Researcher: The binder covers a patch of strand and loop, edged by a helix, on the WSC domain of Saccharomyces cerevisiae cell wall integrity and stress response component 3.

The target sequence is: DFNYEGCYSAADIQSAGLSLKNSYIYQSVSYCQNQCPESAVVALFNGSDCYCGNSVSFLTSLTKSTDSNCGTKCSGWPYQMCGGSSYMNVYVNA

The starting antibody Fv is: VH: QVQLVQSGAEVKKPGASVKVSCKASGYTSTNNLMHWVRQAPGQGLEWMGYIYLDSGFTKYNEKFKGKATMTSDTSASTAYMELSSLRSDDTAVYYCARPDEIKFGPPVYWGQGTTVTVSS VL: DIVMTQSPSTLSASVGDRVTITCKASQSVNKYLAWYQQKPGKAPKLLISDASTLQSGVPSRFSGSGSGTEFTLTISSLQPDDFATYFCQQLGSKRITFGQGTKLEIK

Predicted complex (target, then binder):
Amino acid sequence: DFNYEGCYSAADIQSAGLSLKNSYIYQSVSYCQNQCPESAVVALFNGSDCYCGNSVSFLTSLTKSTDSNCGTKCSGWPYQMCGGSSYMNVYVNA
Amino acid sequence: QVQLVQSGAEVKKPGASVKVSCKASGYTSTNNLMHWVRQAPGQGLEWMGYIYLDSGFTKYNEKFKGKATMTSDTSASTAYMELSSLRSDDTAVYYCARPDEIKFGPPVYWGQGTTVTVSS
Amino acid sequence: DIVMTQSPSTLSASVGDRVTITCKASQSVNKYLAWYQQKPGKAPKLLISDASTLQSGVPSRFSGSGSGTEFTLTISSLQPDDFATYFCQQLGSKRITFGQGTKLEIK
């Protein structure tokens, strides 16, 4: 049960310790979440990249960007966004 | 049984255009994604891009932007690929291909191929 | 683009031989690697997905292994129907690329 948290700078998310799980031609928000079922947080980057992390505590110290910076369509499901060239869509496991 | 049937062979002169069709049948619920792949004579396979038939959304291999235009007619379950400003190095077999309807993954259903020959 | 390099380019073998074809990716493609067989004038036929998963209807003498950047296709006992060209394909990026092919010929 992941909920959308926001669009964050890719550099900030990478510095917070999320690591690349996979890149995939058919990437989507749900595919990424399913690849990281025990993770506290997932992030979509650059259309095809899926990141996972085990803690959400870093989010209180980061600044959300506007969602317009996360306008790259998912490579496997072009009806959703999978981040941008410098930003990630972040989802938190409730 | 899923089948992809493509239009017949074409012989064209340089500068012309060609439109290849790919009709899908026998499928059930699917994500409606169709890949296009080409193979020049004696060469390997080269991915050109894909189209979602229901929405018309396309993703192109950068190499083929401006050369290829992919479209669809969802009422006819048909994908189209048009090649413009044909040159002799566009001579190839052009395939449509789809992944499994449920799992995604590598293309498993392939059309028979359409040979496009460009010669003066 | 991720470059997929196959070796050997051509392989001569006899019926009954065990053959191995390798595919190297210029960067990791995770498990997202497929193998195809192609005979002249025919569309490619999917043999293996996800590096090692045999497609339904494909003889068990075909197997695949590997992950990341190195992958192998093995035919345990070559049959006459197996003389063909073999391609790997990666799906572990936002673009699909194929290896250049390995032609398997009768010795």
């Amino acid at each position: 049960d992941f909920n959308y948290e926001g669009c964050y700078s890719a550099a900030d998310i990478q510095s917070a310790g999320l690591s690349l799980k996979n890149s995939y031609i058919y990437q989507s928000v749900s595919y990424c979440q399913n690849q990281c079922p025990e993770s506290a947080v997932v992030a979509l980057f650059n259309g095809s990249d899926c990141y996972c992390g085990n803690s959400v505590s870093f989010l209180t110290s980061l600044t959300k960007s506007t969602d317009s910076n996360c306008g790259t369509k998912c490579s496997g499901w072009p009806y959703q966004m999978c981040g941008g060239s410098s930003y990630m869509n972040v989802y938190v496991n409730a | 049984q899923v089948q992809l049937v493509q239009s017949g062979a074409e012989v064209k002169k340089p500068g012309a255009s060609v439109k290849v069709s790919c009709k899908a049948s026998g499928y059930t619920s699917t994500n409606n994604l169709m890949h296009w792949v080409r193979q020049a004579p004696g060469q390997g396979l080269e991915w050109m891009g894909y189209i979602y038939l229901d929405s018309g959304f396309t993703k192109y291999n950068e190499k083929f932007k401006g050369k290829a235009t992919m479209t669809s007619d969802t009422s006819a379950s048909t994908a189209y690929m048009e090649l413009s400003s044909l040159r002799s190095d566009d001579t190839a077999v052009y395939y449509c291909a789809r992944p499994d309807e449920i799992k995604f993954g590598p293309p498993v259903y392939w059309g028979q191929g359409t040979t496009v020959t460009v010669s003066s | 683009d991720i470059v997929m390099t196959q070796s050997p380019s051509t392989l001569s073998a006899s019926v009954g031989d065990r053959v191995t074809i390798t595919c190297k990716a210029s960067q990791s493609v995770n498990k997202y690697l497929a193998w195809y067989q192609q005979k002249p004038g025919k569309a490619p036929k999917l043999l293996i997905s996800d590096a090692s998963t045999l497609q339904s209807g494909v003889p068990s003498r075909f197997s695949g292994s590997g992950s990341g950047t190195e992958f192998t296709l093995t035919i345990s006992s070559l049959q006459p129907d197996d003389f063909a060209t073999y391609f790997c394909q990666q799906l572990g990026s936002k673009r699909i690329t194929f290896g250049q092919g390995t032609k398997l010929e009768i010795k």

How do they meet?

Modeller: All structures and outcomes here are computed, with no experimental confirmation. H: and L: mark the antibody's heavy and light chains, each numbered sequentially, and unprefixed residues are the target's.

Tyr26 sits among H:Leu33, H:Pro99, H:Phe104 and L:Leu91, hydrogen bonding to H:His35 and the H:Gly105 backbone. Ile25 forms backbone hydrogen bonds with L:Leu91 and L:Ser93. On one side, L:Tyr32 meets Asn22, Tyr24 and Tyr31. On the other, CDR-H2 covers the loop from Lys73 to Tyr79.

Researcher: Would H:p.Tyr50Gln + L:p.Asn30Tyr make a stronger or a weaker candidate?

Modeller: Weaker, by prediction, so the starting design remains the incumbent, our best so far. L:Tyr30 gains packing against Asn22 and Ser23, but H:Gln50 loses the tyrosine's hydrogen bond to the Ser75 backbone. Although H:Tyr52 picks up that bond, H:His35 and H:Phe104 stop packing against Tyr26. The gain at the edge may not repay a looser centre.

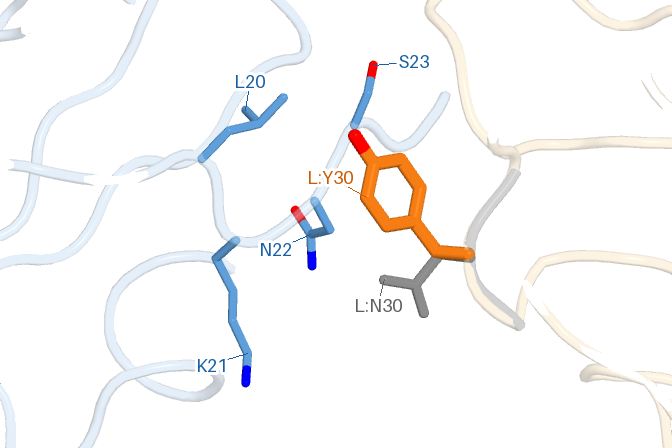
L:p.Asn30Tyr beside Lys21, Asn22 and Ser23, with the old side chain gray, the new one orange and target residues blue. Each close-up shows one of several predicted models, with close polar atoms joined by dashes; some don't hold up in repeat predictions, and the text doesn't count them.

Researcher: How would you classify H:p.Tyr52Ile + H:p.Phe57Asn + L:p.Leu91Val: enhancing, neutral or detrimental?

Modeller: Severely detrimental to predicted affinity. In the incumbent, both aromatic rings rest against Pro78, H:Tyr52 bonds to the Gly76 backbone, and L:Leu91 contacts Ile25 and Tyr26. Shrinking all three plausibly removes too much packing, but the variant cannot be placed reliably, so its contacts are unknown.

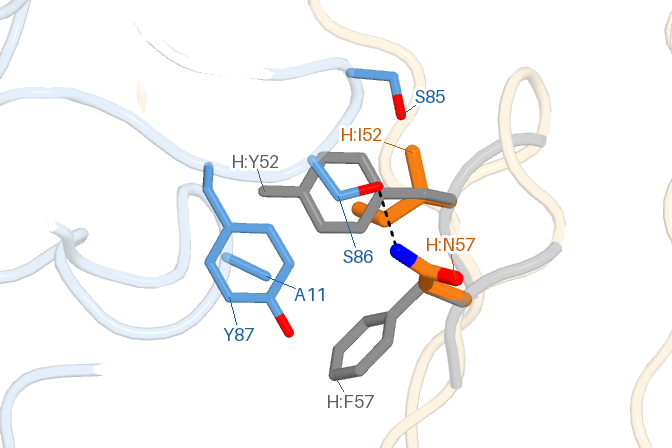
H:p.Tyr52Ile + H:p.Phe57Asn with Ala11, Ser85, Ser86 and Tyr87, the old binder laid onto the new pose.

Researcher: True or false: H:p.Thr30Pro + H:p.Phe104Leu + L:p.Lys94Ser would outperform the incumbent.

Modeller: True, it is predicted to bind better, and all three mutations carry forward. H:Leu104 lies against Tyr26 as the phenylalanine does. Neither residue at H:30 makes steady contact, and L:Ser94, like the lysine, only grazes Ile25 and Ser48. These contacts neither explain the gain nor single out a mutation.

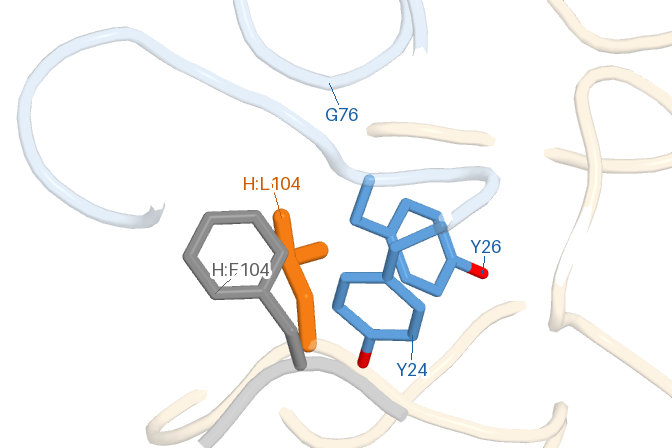
H:p.Phe104Leu beside Tyr24, Tyr26 and Gly76.

Researcher: Is H:p.Tyr52Ile + H:p.Gly105Met + L:p.Ser94Phe stronger or weaker than that new incumbent?

Modeller: Much weaker, the prediction suggests, and it is dropped. No trustworthy pose emerges. The mutations replace a ring resting on Pro78, add a side chain where glycine's backbone bonds to Tyr26, and enlarge a serine near Ser48. Lost packing or crowding could each be responsible.

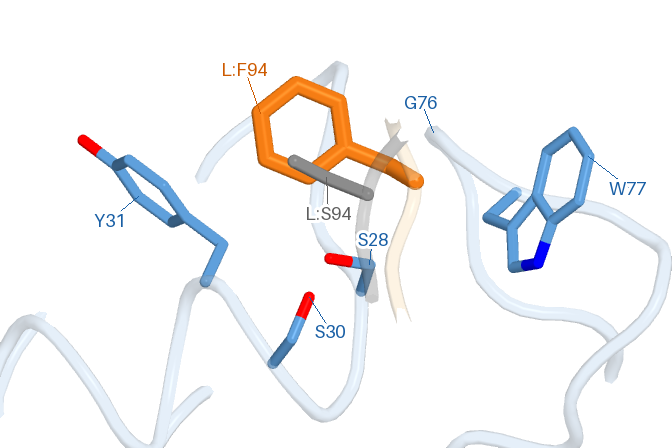
L:p.Ser94Phe with Ser28, Ser30, Tyr31 and Trp77, the old binder laid onto the new pose.

Researcher: Is H:p.Leu104Tyr + L:p.Ser94His enhancing, neutral or detrimental?

Modeller: Strongly detrimental as modelled, so the incumbent stays. H:Tyr104 still meets Tyr26, and L:His94 remains marginal beside Ile25 and Ser48. Elsewhere, H:Lys59 gains contact with Ile25, while H:Ser55 loses its hydrogen bond to Tyr79. Such modest changes leave the size of the drop unexplained.

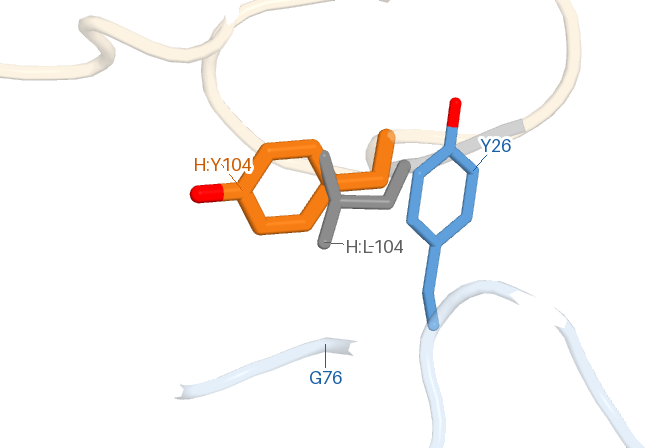
H:p.Leu104Tyr beside Tyr26 and Gly76.

Researcher: True or false: H:p.Tyr52Phe + H:p.Asp54Glu + H:p.Asp100Pro would beat the incumbent.

Modeller: True, by a slight predicted margin, and all three are kept. H:Phe52 gives up the hydroxyl's bond to the Gly76 backbone but packs against both Gly76 and Pro78, suggesting that the ring is what this loop needs. Either acid at H:54 only brushes Tyr79, and H:100 has no steady contact before or after. H:Ser55 again loses its bond to Tyr79, so that bond seems dispensable.

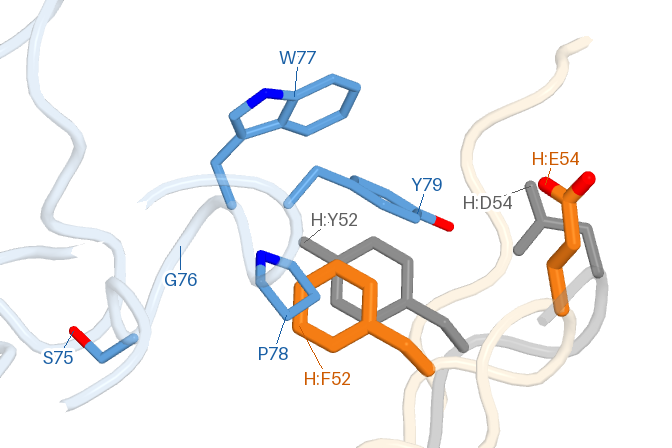
H:p.Tyr52Phe + H:p.Asp54Glu along the target loop from Ser75 to Tyr79.

Researcher: Would H:p.His35Val + L:p.Gly92Ser + L:p.Ser94Val bind more strongly or more weakly?

Modeller: Far more weakly, by prediction, and none is kept. L:Ser92 adds hydrogen bonds to the Ser23 and Tyr24 backbones, while L:Val94 stays peripheral. But H:Val35 cannot reproduce histidine's bond to Tyr26 and scarcely reaches the ring. Tyr26 also loses its H:Gly105 bond and L:Leu91 packing, and Ile25 loses its L:Ser93 bond. New bonds nearby apparently cannot replace this central network.

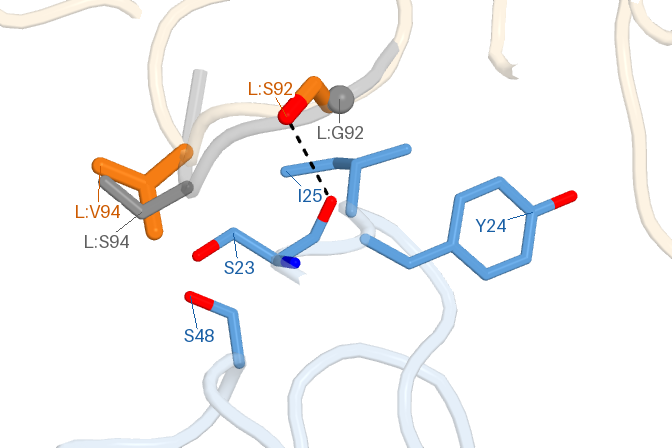
L:p.Gly92Ser + L:p.Ser94Val beside Ser23, Tyr24, Ile25 and Ser48.

Researcher: How do you classify the effect of H:p.Gly105Phe + L:p.Leu91Glu?

Modeller: Highly detrimental to computed affinity. H:Phe105 loses the backbone bond to Tyr26, and H:Leu104 stops packing there, although H:Ile102 gains contact with Gly76 and Trp77. L:Glu91 keeps the bond to Ile25 but puts a charge among Tyr24, Ile25 and Tyr26. Burying a carboxylate is usually costly, though this round cannot separate that from replacing the glycine.

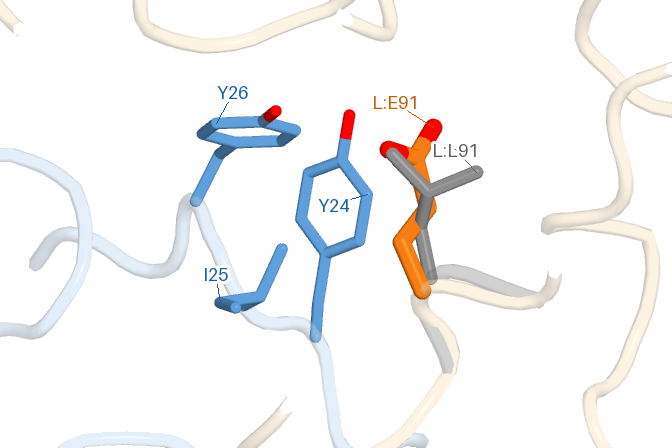
L:p.Leu91Glu beside Tyr24, Ile25 and Tyr26.

Researcher: True or false: H:p.Glu54Val + H:p.Phe57Glu + L:p.Leu91Ile would outperform the incumbent.

Modeller: False, it is expected to fall far short. H:Glu57 keeps contact with Lys73 and Pro78 and adds a salt bridge to Lys73, while H:Val54 makes no steady contact. L:Ile91 packs against Tyr24 and Ile25 instead of Ile25 and Tyr26, and L:Tyr32 loses its hold on Asn22 and its packing with Tyr31. The salt bridge may be too little to offset that rearrangement.

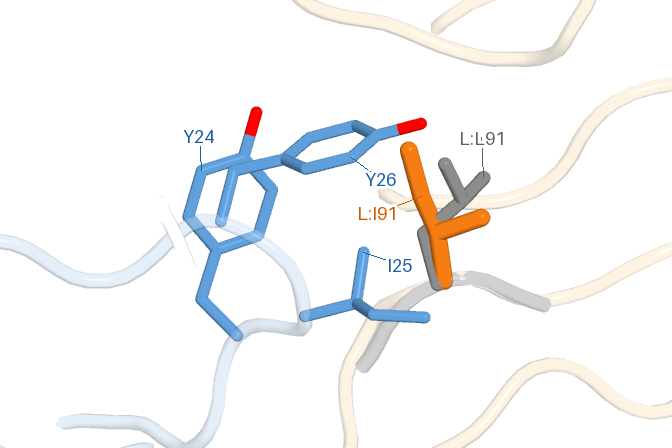
L:p.Leu91Ile with Tyr24, Ile25 and Tyr26.

Researcher: Does H:p.Leu104Ile + L:p.Lys31Met + L:p.Tyr32Leu give a stronger or a weaker candidate?

Modeller: A much weaker one, as modelled. L:Leu32 retains only the Tyr24 packing, lacking the reach and hydroxyl that let tyrosine bond to Asn22 and Tyr31. L:Met31 loses a faint contact with Tyr31, and H:Ile104 keeps Tyr26 but leaves Gly76. New contacts, including H:Asn31 with Tyr79, do not appear to compensate.

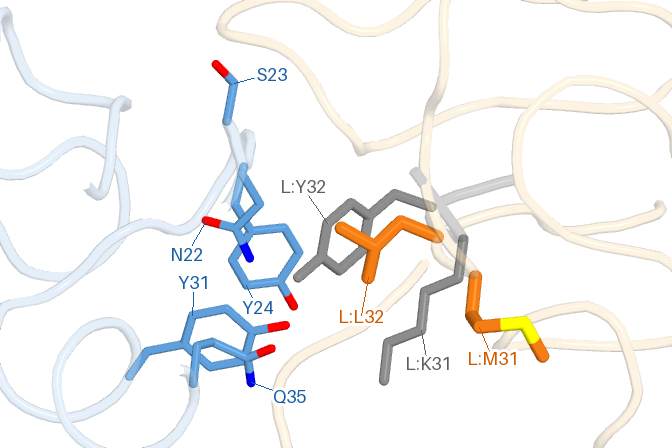
L:p.Tyr32Leu + L:p.Lys31Met beside Asn22, Tyr24, Tyr31 and Gln35.

Researcher: Enhancing, neutral or detrimental: H:p.Ser55Tyr + L:p.Leu91Phe + L:p.Ser93Met?

Modeller: Detrimental, by a large predicted margin. H:Tyr55 preserves the Tyr79 packing and L:Met93 the backbone bond to Ile25. L:Phe91, however, loses leucine's bond to Ile25 and its close packing, and L:Tyr32 lets go of Asn22. The rigid ring may fit poorly where the two backbones approach.

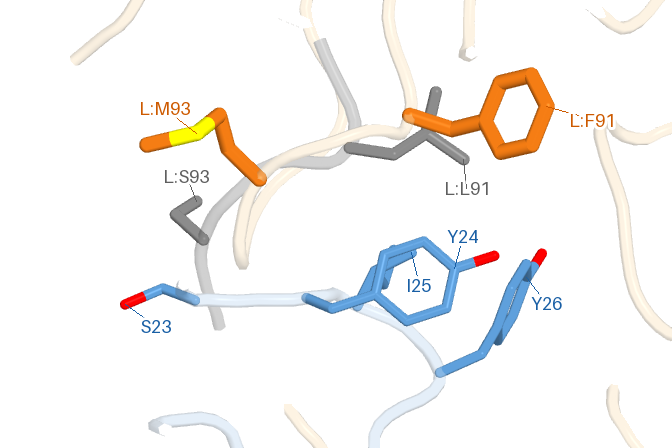
L:p.Leu91Phe + L:p.Ser93Met along Ser23 to Tyr26.

Researcher: True or false: H:p.Leu104Tyr + H:p.Pro107Tyr + L:p.Gly92Tyr would bind better than the incumbent.

Modeller: False, it is predicted to do far worse. In the incumbent, H:Leu104 rests against Tyr26 and Gly76, H:Pro107 skims Tyr26, and L:Gly92 skims Ser23 and Tyr24. Three tyrosines might overcrowd this region, but without a dependable pose that remains a guess.

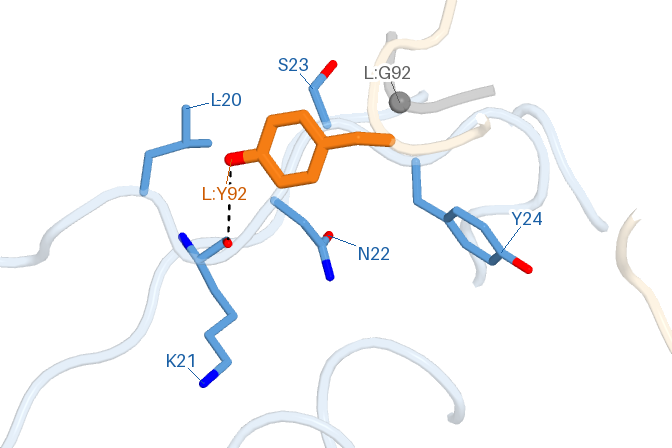
L:p.Gly92Tyr with the target stretch from Leu20 to Tyr24.

Researcher: Would H:p.Phe57Met + H:p.Pro99Val + L:p.Ile96Met be stronger or weaker?

Modeller: Weaker, it seems from the prediction. H:Met57 still meets Lys73 and Pro78, L:Met96 still meets Ile25, and H:Val99 turns a light touch on Tyr26 into packing. The only loss is L:Tyr32's packing with Tyr31, so the contacts explain little. More flexible residues may cost more to hold in place.

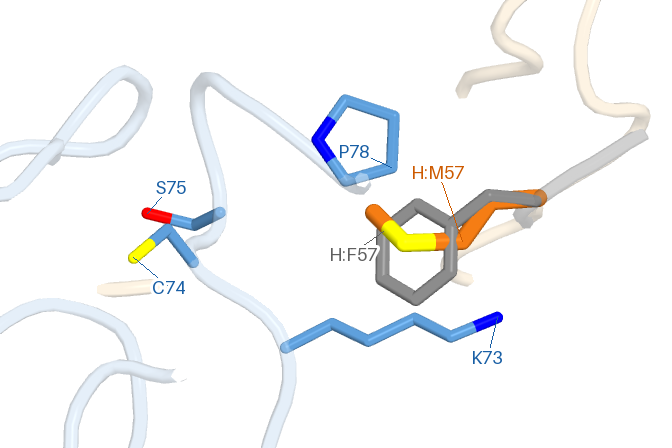
H:p.Phe57Met beside Lys73, Cys74, Ser75 and Pro78.

Researcher: How would you classify H:p.Gly105Asn + L:p.Tyr32Thr + L:p.Leu91Trp?

Modeller: Very detrimental to modelled affinity, leaving the incumbent unchanged. H:Asn105 retains the backbone bond to Tyr26. L:Trp91 spreads across Tyr24, Ile25 and Tyr26, but trades the Ile25 backbone bond for a bond to Tyr24. The short L:Thr32 makes no steady contact, and giving up tyrosine's links to Asn22, Tyr24 and Tyr31 probably contributes.

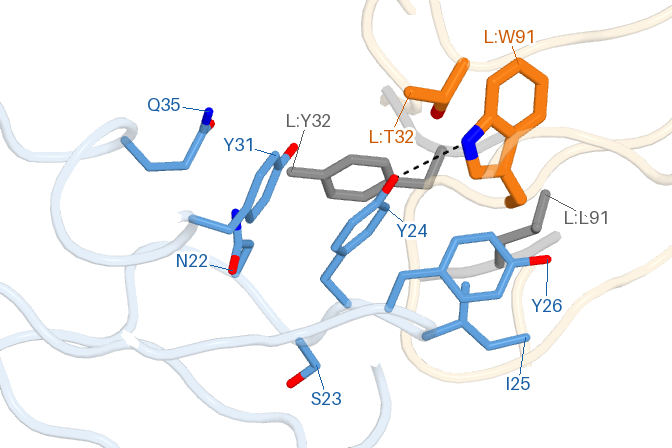
L:p.Leu91Trp + L:p.Tyr32Thr beside Asn22, Tyr24, Ile25, Tyr26 and Tyr31.

Researcher: True or false: H:p.Ser55Ala + L:p.Arg95Gln would outperform the incumbent.

Modeller: True, though the predicted gain is slight, and both carry forward. H:Ala55 lies against Tyr79 as serine does, and L:Gln95, like arginine, hardly meets Ile25. A methyl group may suit the aromatic neighbour better than a hydroxyl with no bond to it, but the unchanged contacts cannot assign credit.

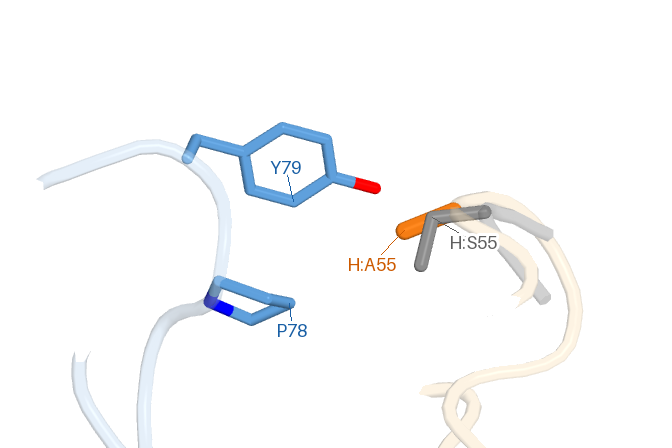
H:p.Ser55Ala beside Pro78 and Tyr79.

Researcher: Is H:p.Ala55Ser + L:p.Ser94Arg a stronger or a weaker candidate?

Modeller: Weaker, by prediction, so neither is kept. The restored H:Ser55 still contacts Tyr79, and L:Arg94 packs against Asn46 and Ser48 where serine scarcely reaches the target. The extra contact brings no net benefit, perhaps because confining a long, charged side chain is costly, though the reversion may also matter.

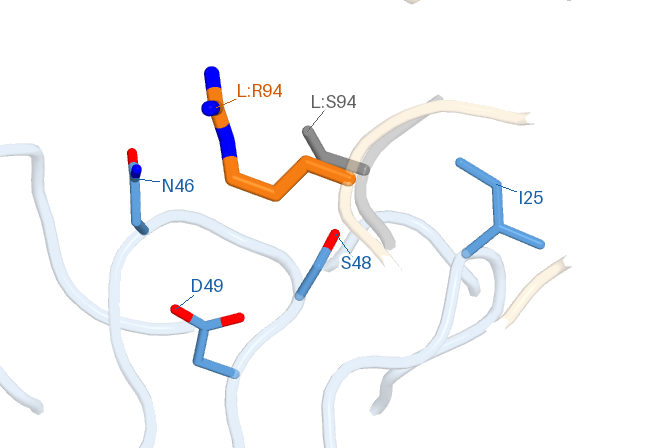
L:p.Ser94Arg beside Ile25, Asn46, Ser48 and Asp49.

Researcher: Which design is best overall?

Modeller: The one carrying H:p.Thr30Pro + H:p.Tyr52Phe + H:p.Asp54Glu + H:p.Ser55Ala + H:p.Asp100Pro + H:p.Phe104Leu + L:p.Lys94Ser + L:p.Arg95Gln. It is predicted to bind far better than the start, with a confidently modelled interface.

Its sequence is: VH: QVQLVQSGAEVKKPGASVKVSCKASGYTSPNNLMHWVRQAPGQGLEWMGYIFLEAGFTKYNEKFKGKATMTSDTSASTAYMELSSLRSDDTAVYYCARPPEIKLGPPVYWGQGTTVTVSS VL: DIVMTQSPSTLSASVGDRVTITCKASQSVNKYLAWYQQKPGKAPKLLISDASTLQSGVPSRFSGSGSGTEFTLTISSLQPDDFATYFCQQLGSSQITFGQGTKLEIK

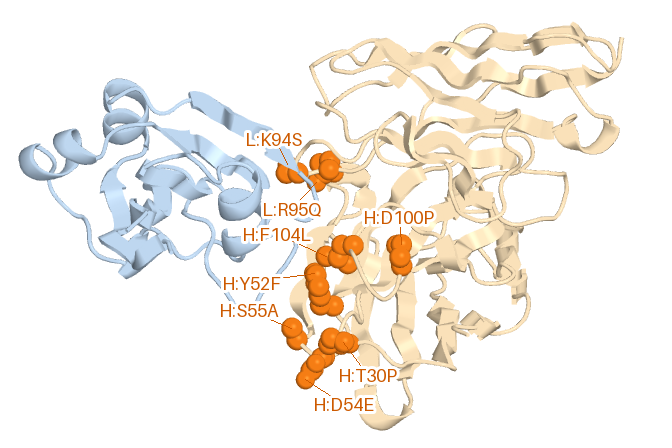
The whole final complex, with the target pale blue, the binder pale orange and side chains that differ from the start as orange spheres.

Researcher: What does this target want from a binder?

Modeller: Every round combines mutations, so preferences at single positions are inferences. The predictions favor enclosing Tyr26 with leucines at H:33, H:104 and L:91, with hydrogen bonds from H:His35 and the H:Gly105 backbone. They favor holding Ile25 through the backbones of L:Leu91 and L:Ser93, with L:Ile96 packed alongside.

On the flanks they favor aromatics: L:Tyr32 for Asn22, Tyr24 and Tyr31, H:Tyr50 for the Ser75 backbone, and rings at H:52 and H:57 against Pro78. Small residues suffice at H:55 and L:94.

They disfavor designs that replace L:Leu91, shorten L:Tyr32, remove those heavy-chain rings, or add bulk at H:105, L:92 or L:94. Above all, they favor preserving the fit around Ile25 and Tyr26 over adding contacts at the edge.